Designing a minibinder for a Caenispirillum methyl-accepting chemotaxis protein/hemerythrin

The target is a methyl-accepting chemotaxis protein/hemerythrin from Caenispirillum: MPLIDWQPAYSVGEPQLDQDHQNLVDLINTLHEAWEAGEDLTVLHGIFGELLMYTDYHFQREEGLLAERGYDRLEDQRTAHAALRRRVTDFRARYLAGESPVLTLEIEDFLKTWMMEHILEEDLRYRPLFEDGR

Starting minibinder: DLREFRNAIEEEAIRLLEGLNEEEIIREAENMSAREQERYFDALWERIEEKLYEKFGDKELAESVAYPYWILFKARLRKRLRELRQ

Folding the sequences together gives this model.
């Protein structure tokens, strides 16, 4: 059962960024499904690390495209991205330290909430930049 | 230019991954432990990396451009292997 179902309303009007968002949703769902299946902790750590790497890859692309278009709130995006990096760095440290069997659920819930709030509150704000660039 | 070079790496990475026999990989991996599966996947990635390096000559750039596609491919493999265990 997927944790997040992608919706067309989440589109930001740029196919590369929309695909990145869908891929991030798929990776979050992969972590959730692996946890539900009782996967080994080594596997869960690997999936989380891959999710973090893809997140950073996406942030670099997003910030680059927004910079190309002169987005006047680019620093707000960078600030939100930096805040997420700090939170996931903390989660990663706690995860590798073996804190709790339910830490995976805490991580998933945080990422789901952050992802959806960030898209709906921050990313949709830049949608007009791409609607004229077709 | 660098954008065109990166696009070429990206296209080749996708081509190499699509050329892998997913059904055969699943058949070989389904009886492995989780740790054995990860080592098997690492070996597959090393072969992809070697081909990209041979073709483009820039190991670091090829890895950075191609690795996100490998992550997504591996996620699909893991999902399929989990489904077999149910």
């Amino acid at each position: 059962m997927p944790l997040i179902d992608w919706q067309p309303a989440y589109s930001v009007g740029e196919p590369q960024l929309d695909q990145d968002h869908q891929n991030l949703v798929d990776l979050i769902n992969t972590l959730h499904e692996a946890w539900e299946a009782g996967e080994d902790l080594t596997v869960l750590h690997g999936i989380f690390g891959e999710l973090l790497m893809y997140t950073d890859y996406h942030f670099q692309r997003e910030e680059g495209l927004l910079a190309e278009r002169g987005y006047d709130r680019l620093e707000d995006q960078r600030t939100a991205h930096a805040a997420l990096r700090r939170r996931v760095t903390d989660f990663r440290a706690r995860y590798l330290a073996g804190e709790s069997p339910v830490l995976t659920l805490e991580i998933e819930d945080f990422l789901k909430t952050w992802m959806m709030e960030h898209i709906l509150e921050e990313d949709l704000r830049y949608r007009p930049l791409f609607e004229d660039g077709r | 230019d660098l954008r065109e070079f990166r696009n070429a790496i990206e296209e080749e990475a996708i081509r190499l991954l699509e050329g892998l026999n997913e059904e055969e990989i699943i058949r070989e991996a389904e009886n492995m432990s989780a740790r054995e599966q990860e080592r098997y996947f690492d070996a597959l990635w090393e072969r992809i990396e070697e081909k990209l390096y041979e073709k483009f000559g820039d190991k670091e750039l090829a890895e950075s451009v191609a690795y996100p596609y490998w992550i997504l491919f591996k996620a699909r493999l893991r999902k399929r292997l989990r489904e077999l265990r149910q």

All structures and binding outcomes here come from computation rather than experiment.

1. After Leu72→Val/Ala75→Ile, both in binder helix 4, predicted binding is better than that of the starting design. Leu72 rests against target Asn23, Leu27 and Tyr54, and the shorter valine keeps only Tyr54. Ala75 hardly reaches the target, whereas isoleucine takes over Asn23 and Leu27 and adds Asp26. Moving hydrophobic bulk one turn along the helix probably fits this surface better, although binder Arg78 leaves target Ile47 and binder Arg85 loses its salt bridge to target Glu39. Both edits carry forward.

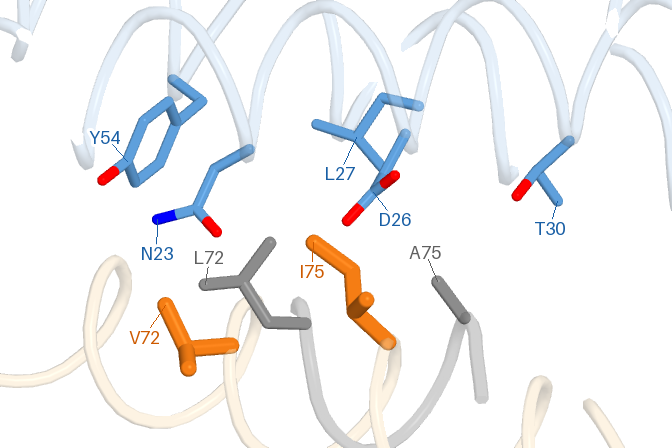
Leu72→Val/Ala75→Ile beside target Asn23, Asp26, Leu27 and Tyr54, with old side chains gray, new ones orange and target residues blue. Throughout, dashed lines are the polar contacts of just the one model drawn; the description keeps to bonds found in a majority of the models.

2. Bearing Glu38→Met in helix 3, the binder is predicted to bind more strongly than the running best. The glutamate sits near target Glu50, putting two negative charges together. Methionine removes that pairing and lies against target Thr42, as binder Arg35 now does too. Less repulsion and added packing may both help. This becomes the running best.

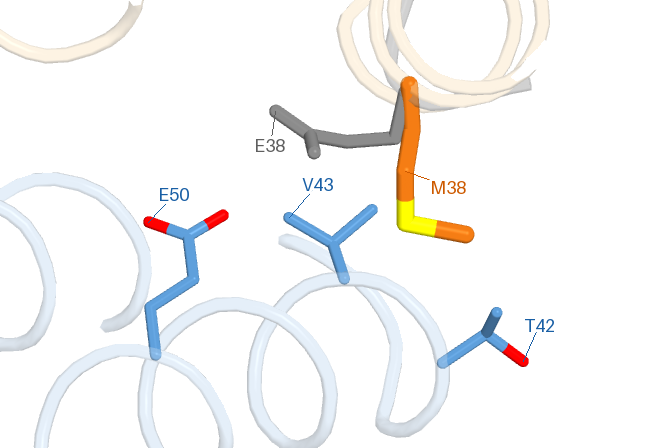
Glu38→Met with target Thr42, Val43 and Glu50.

3. With Arg35→Tyr in helix 3, modelled affinity stays about level with the running best. Arginine forms a salt bridge with target Asp40 and leans on Thr42. Tyrosine gives up the bridge but covers target Thr42 and Val43, apparently an even trade. Arg35 stays.

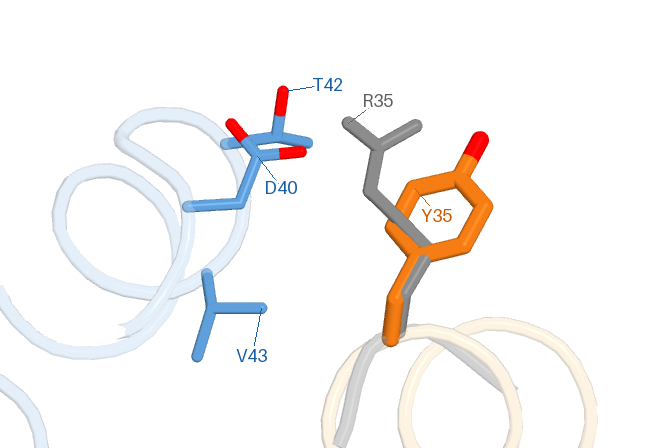
Arg35→Tyr with target Asp40, Thr42 and Val43.

4. For Ala34→Gly/Ile75→Val/Lys79→Gly, the computed verdict is a large loss. In helix 3, Gly34 only grazes target Glu39 and Val43, where the alanine methyl nestles. In helix 4, Val75 falls short of target Asn23, and Gly79 cannot make the lysine's salt bridge to target Asp26. Glycines also tend to destabilize helices, so any of these edits could contribute. None is kept.

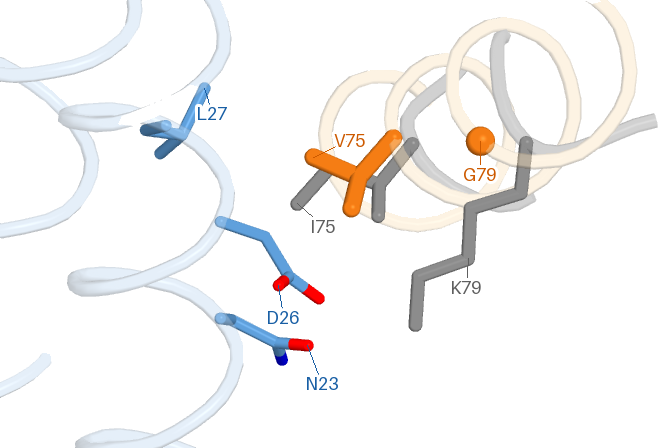
Ile75→Val/Lys79→Gly with target Asn23, Asp26 and Leu27.

5. For predicted binding, Arg6→Glu/Arg35→Lys is roughly neutral. Binder position 6, in helix 1, has no lasting contact with the target in either form. Lys35 preserves the salt bridge to target Asp40 without packing against Thr42, which suggests that the charge pair is enough here. The running best is unchanged.

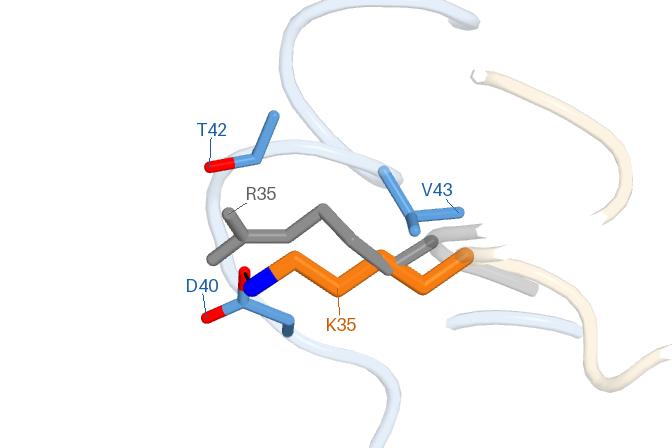
Arg35→Lys with target Asp40, Thr42 and Val43.

6. Taken on its own, Val72→Tyr appears to strongly disfavor binding in the model. Valine sits against target Tyr54, while the much larger tyrosine meets target Gln19 and Asn23 instead. The ring is probably too big for the valine's place, so a hydrophobic contact is exchanged for polar neighbors. Val72 stays.

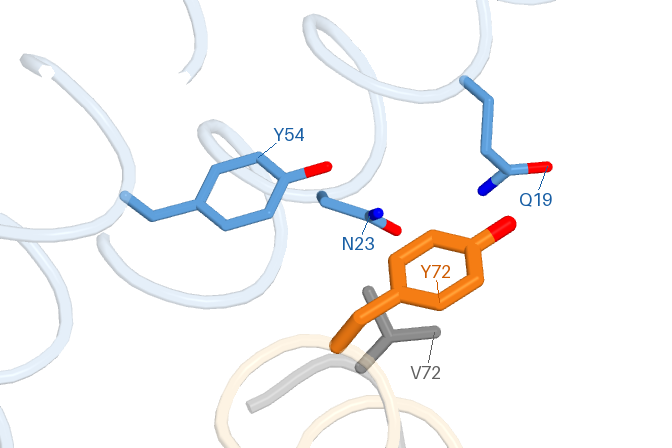
Val72→Tyr with target Gln19, Asn23 and Tyr54.

7. With Val72→Ile/Arg78→Ala, both in helix 4, predicted affinity falls far below the running best. Ile72 still meets target Tyr54. Ala78, however, loses both the arginine's packing against target Thr30 and its salt bridge to Glu50. That is the likelier cause, though the two edits are not separated here. Binder Lys79 gains some packing against target Asp26, but the design is dropped.

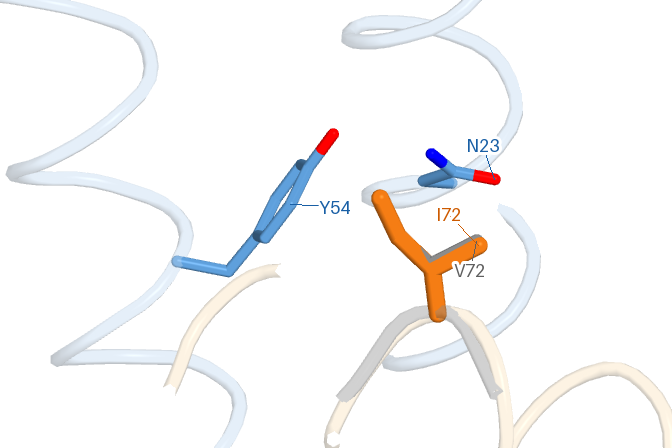
Val72→Ile with target Asn23 and Tyr54.

8. Arg78→Thr/Arg82→Lys comes out as a large predicted loss. Further along helix 4, Lys82 maintains the arginine's salt bridge to target Glu33. The short, uncharged Thr78 only brushes target Thr30 and has no bridge to Glu50. Binder Lys74 gains packing against that glutamate, which seems a poor substitute. Neither edit is kept.

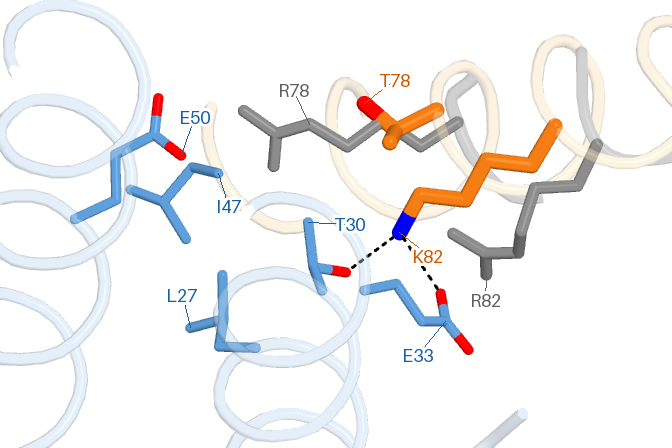
Arg78→Thr/Arg82→Lys with target Thr30, Glu33 and Glu50.

9. For modelled binding, Ala34→Leu/Arg35→His/Met38→Pro is highly detrimental. All three helix 3 positions give something up: Leu34 holds target Glu39 but not Val43, His35 loses the bridge to target Asp40, and Pro38 leaves target Thr42. Proline also lacks a backbone NH and may distort the helix. The running best stands.

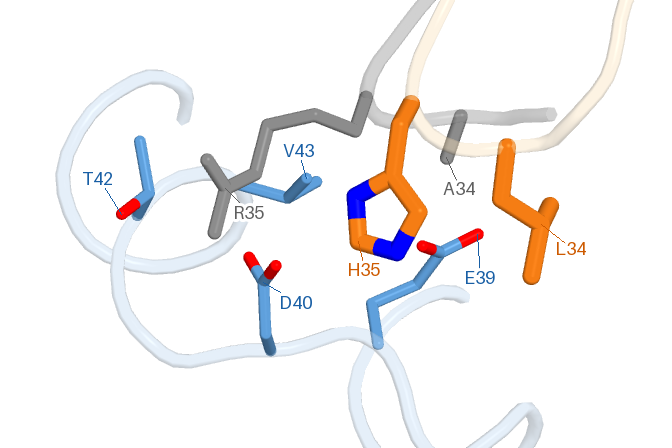
Ala34→Leu/Arg35→His with target Glu39, Asp40, Thr42 and Val43.

10. Taken together, Arg47→Lys/Tyr69→His/Arg82→Lys appears to favor binding in the prediction. The contacts do not explain why. Binder position 47, in helix 3, makes no consistent contact before or after. In helix 4, position 69 still only skims target Tyr57, and position 82 still pairs with target Glu33. No single edit can take the credit, and all three enter the running best.

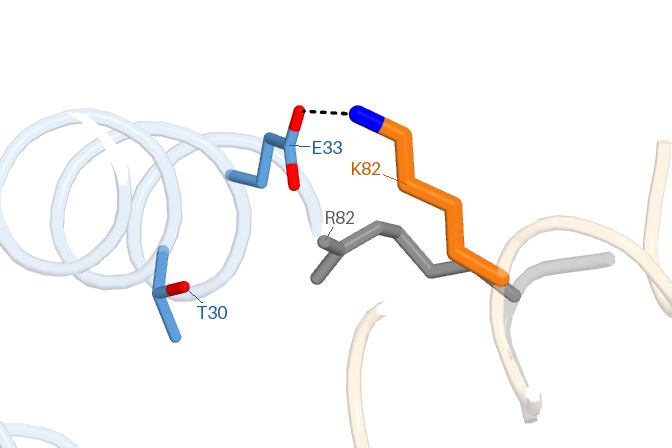
Arg82→Lys with target Thr30 and Glu33.

11. After Arg35→Glu/Tyr67→Arg/Arg78→Lys, predicted binding is far worse than that of the running best. Glu35 turns a salt bridge with target Asp40 into a meeting of like charges. Arg67, in helix 4, still lies against target Met53. Lys78 remains positive, yet hardly reaches target Glu50 and no longer packs against Thr30, so charge alone may not suffice there. Binder Ile71 also slips off target Tyr54. The edits are discarded.

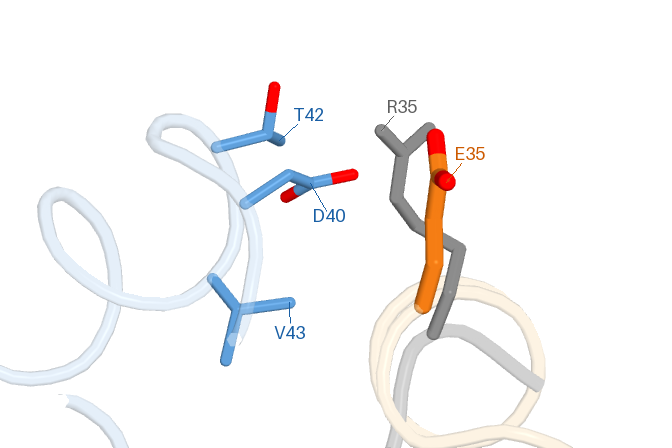
Arg35→Glu with target Asp40, Thr42 and Val43.

12. Bearing Met38→Gln/Val72→Leu/Ile75→Thr, the binder is expected to bind much less strongly. Met38 covers target Thr42 and Val43 in the running best, while glutamine makes only glancing contact. Thr75 likewise loses the isoleucine's hold on target Asn23, Asp26 and Leu27, although Leu72 picks up Asn23. Binder Arg35, Ile71 and Arg78 shed packing too. Making two hydrophobic positions polar is the likely problem, and the design is set aside.

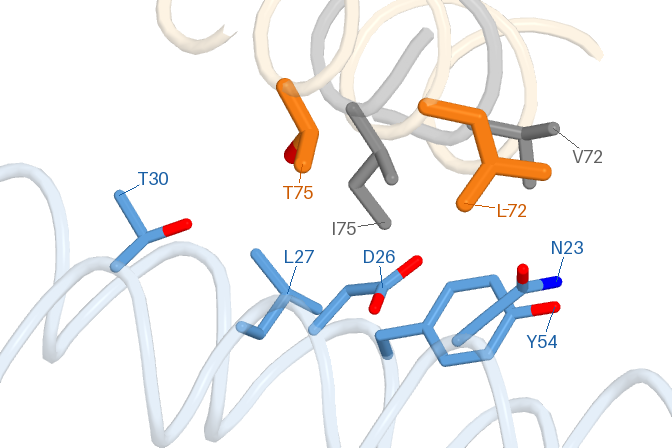
Val72→Leu/Ile75→Thr with target Asn23, Asp26, Leu27 and Tyr54.

13. With Ala34→Gly/Ile71→Phe, computed affinity drops sharply from the running best. Ile71, in helix 4, fits among target Leu27, Glu50, Met53 and Tyr54, and the flat phenylalanine ring retains only Glu50 and Tyr54. Gly34 again loosens the contact with target Glu39 and Val43, and binder Arg78 comes away from target Thr30. Either edit could be responsible, and neither is kept.

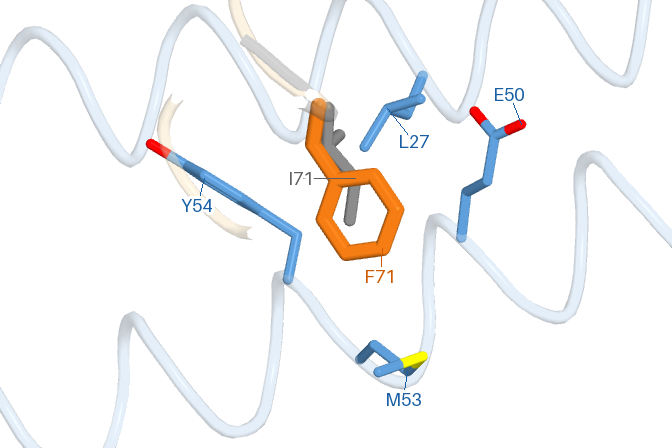
Ile71→Phe with target Leu27, Glu50, Met53 and Tyr54.

14. For Ala34→Leu alone, the predicted verdict is a loss. Leucine meets the same target residues as alanine, Glu39 and Val43, so its bulk wins no new partner. Meanwhile binder Arg78 loses its packing against target Thr30, perhaps because the larger side chain shifts how the binder sits. Ala34 stays.

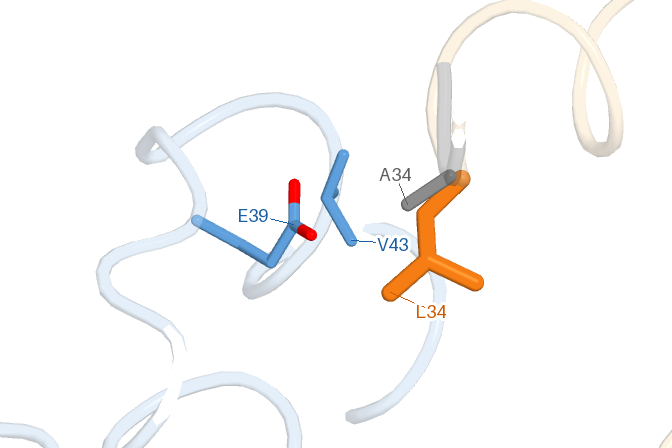
Ala34→Leu with target Glu39 and Val43.

15. For predicted binding, Arg35→Tyr/Lys74→Ser/Arg78→Glu is severely detrimental. The binder cannot be placed reliably on the target, so its new contacts are unknown. In the running best, binder Lys74 and Arg78 both pair with target Glu50, and this design removes both positive charges and adds a negative one. Since Arg35→Tyr alone is about neutral, the helix 4 edits are the likelier cause. Nothing carries forward.

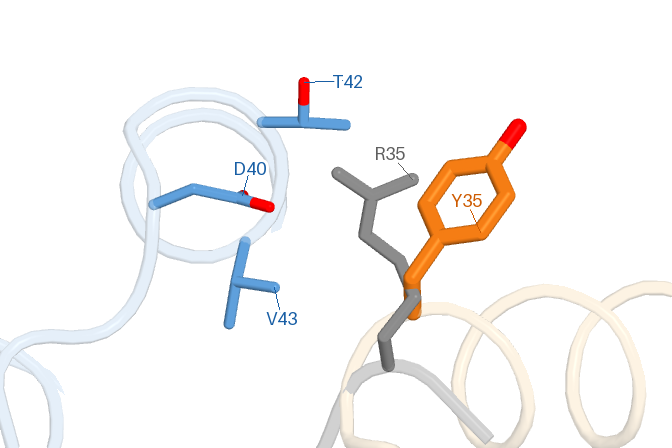
Arg35→Tyr with target Asp40, Thr42 and Val43.

16. Taken on its own, Arg78→Gln appears to heavily disfavor modelled binding. Glutamine is polar but shorter and uncharged, and it keeps neither the packing against target Thr30 nor the bridge to Glu50. This isolates position 78 and supports the idea that losing the arginine also hurts designs 7, 8, 11 and 15. Arg78 stays.

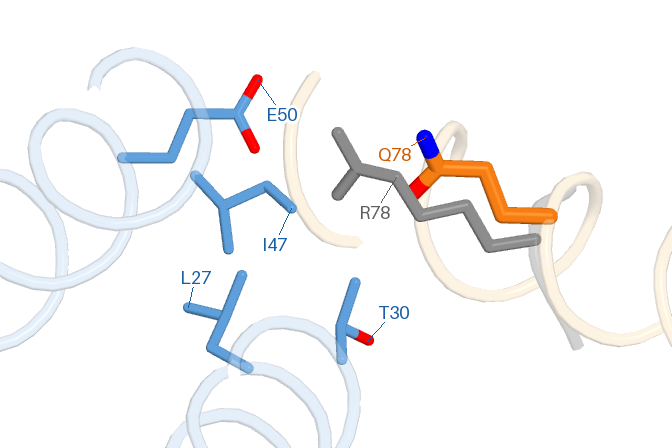
Arg78→Gln with target Leu27, Thr30, Ile47 and Glu50.

The best overall is design 10, which carries Glu38→Met/Arg47→Lys/Tyr69→His/Leu72→Val/Ala75→Ile/Arg82→Lys. It is predicted to bind far better than the starting design, and its interface is modelled with confidence.

Final sequence: DLREFRNAIEEEAIRLLEGLNEEEIIREAENMSAREQMRYFDALWEKIEEKLYEKFGDKELAESVAYPHWIVFKIRLRKRLKELRQ

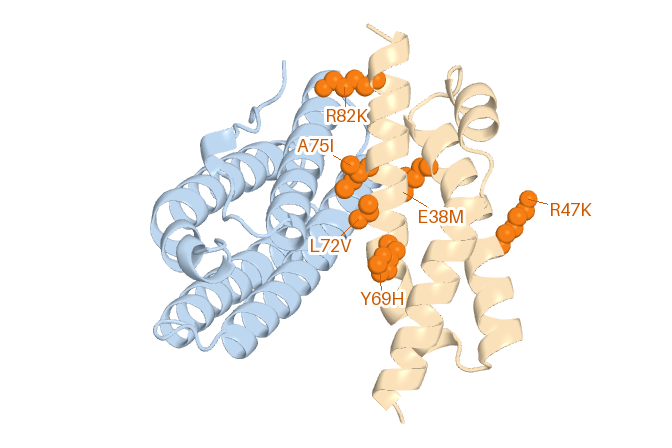
The whole final complex, with the target pale blue, the binder pale orange and the side chains that differ from the start as orange spheres.

Against this target, the predictions favor a hydrophobic strip on binder helix 4 with positive charges alongside it. Binder Ile71, Val72 and Ile75 supply branched aliphatic side chains for the surface around target Leu27 and Tyr54, and binder Tyr67 and Pro68 extend the strip to target Met53 and Tyr57. Binder Lys74 and Arg78 pair with target Glu50, Lys79 with target Asp26, and Lys82 with target Glu33. The case for arginine at 78 is the clearest, while either arginine or lysine makes the bridge at 82.

On binder helix 3, the predictions favor a small alanine at 34 and a hydrophobic methionine at 38, while position 35 accepts arginine, lysine or tyrosine. They argue against replacing Arg78, or adding bulk with leucine at 34 or tyrosine at 72, and against an acid at 38 near target Glu50. Less certainly, because the edits come in groups, they also argue against an acid at 35, phenylalanine at 71, polar side chains at 38 and 75, and new glycines or prolines in the contacting helices.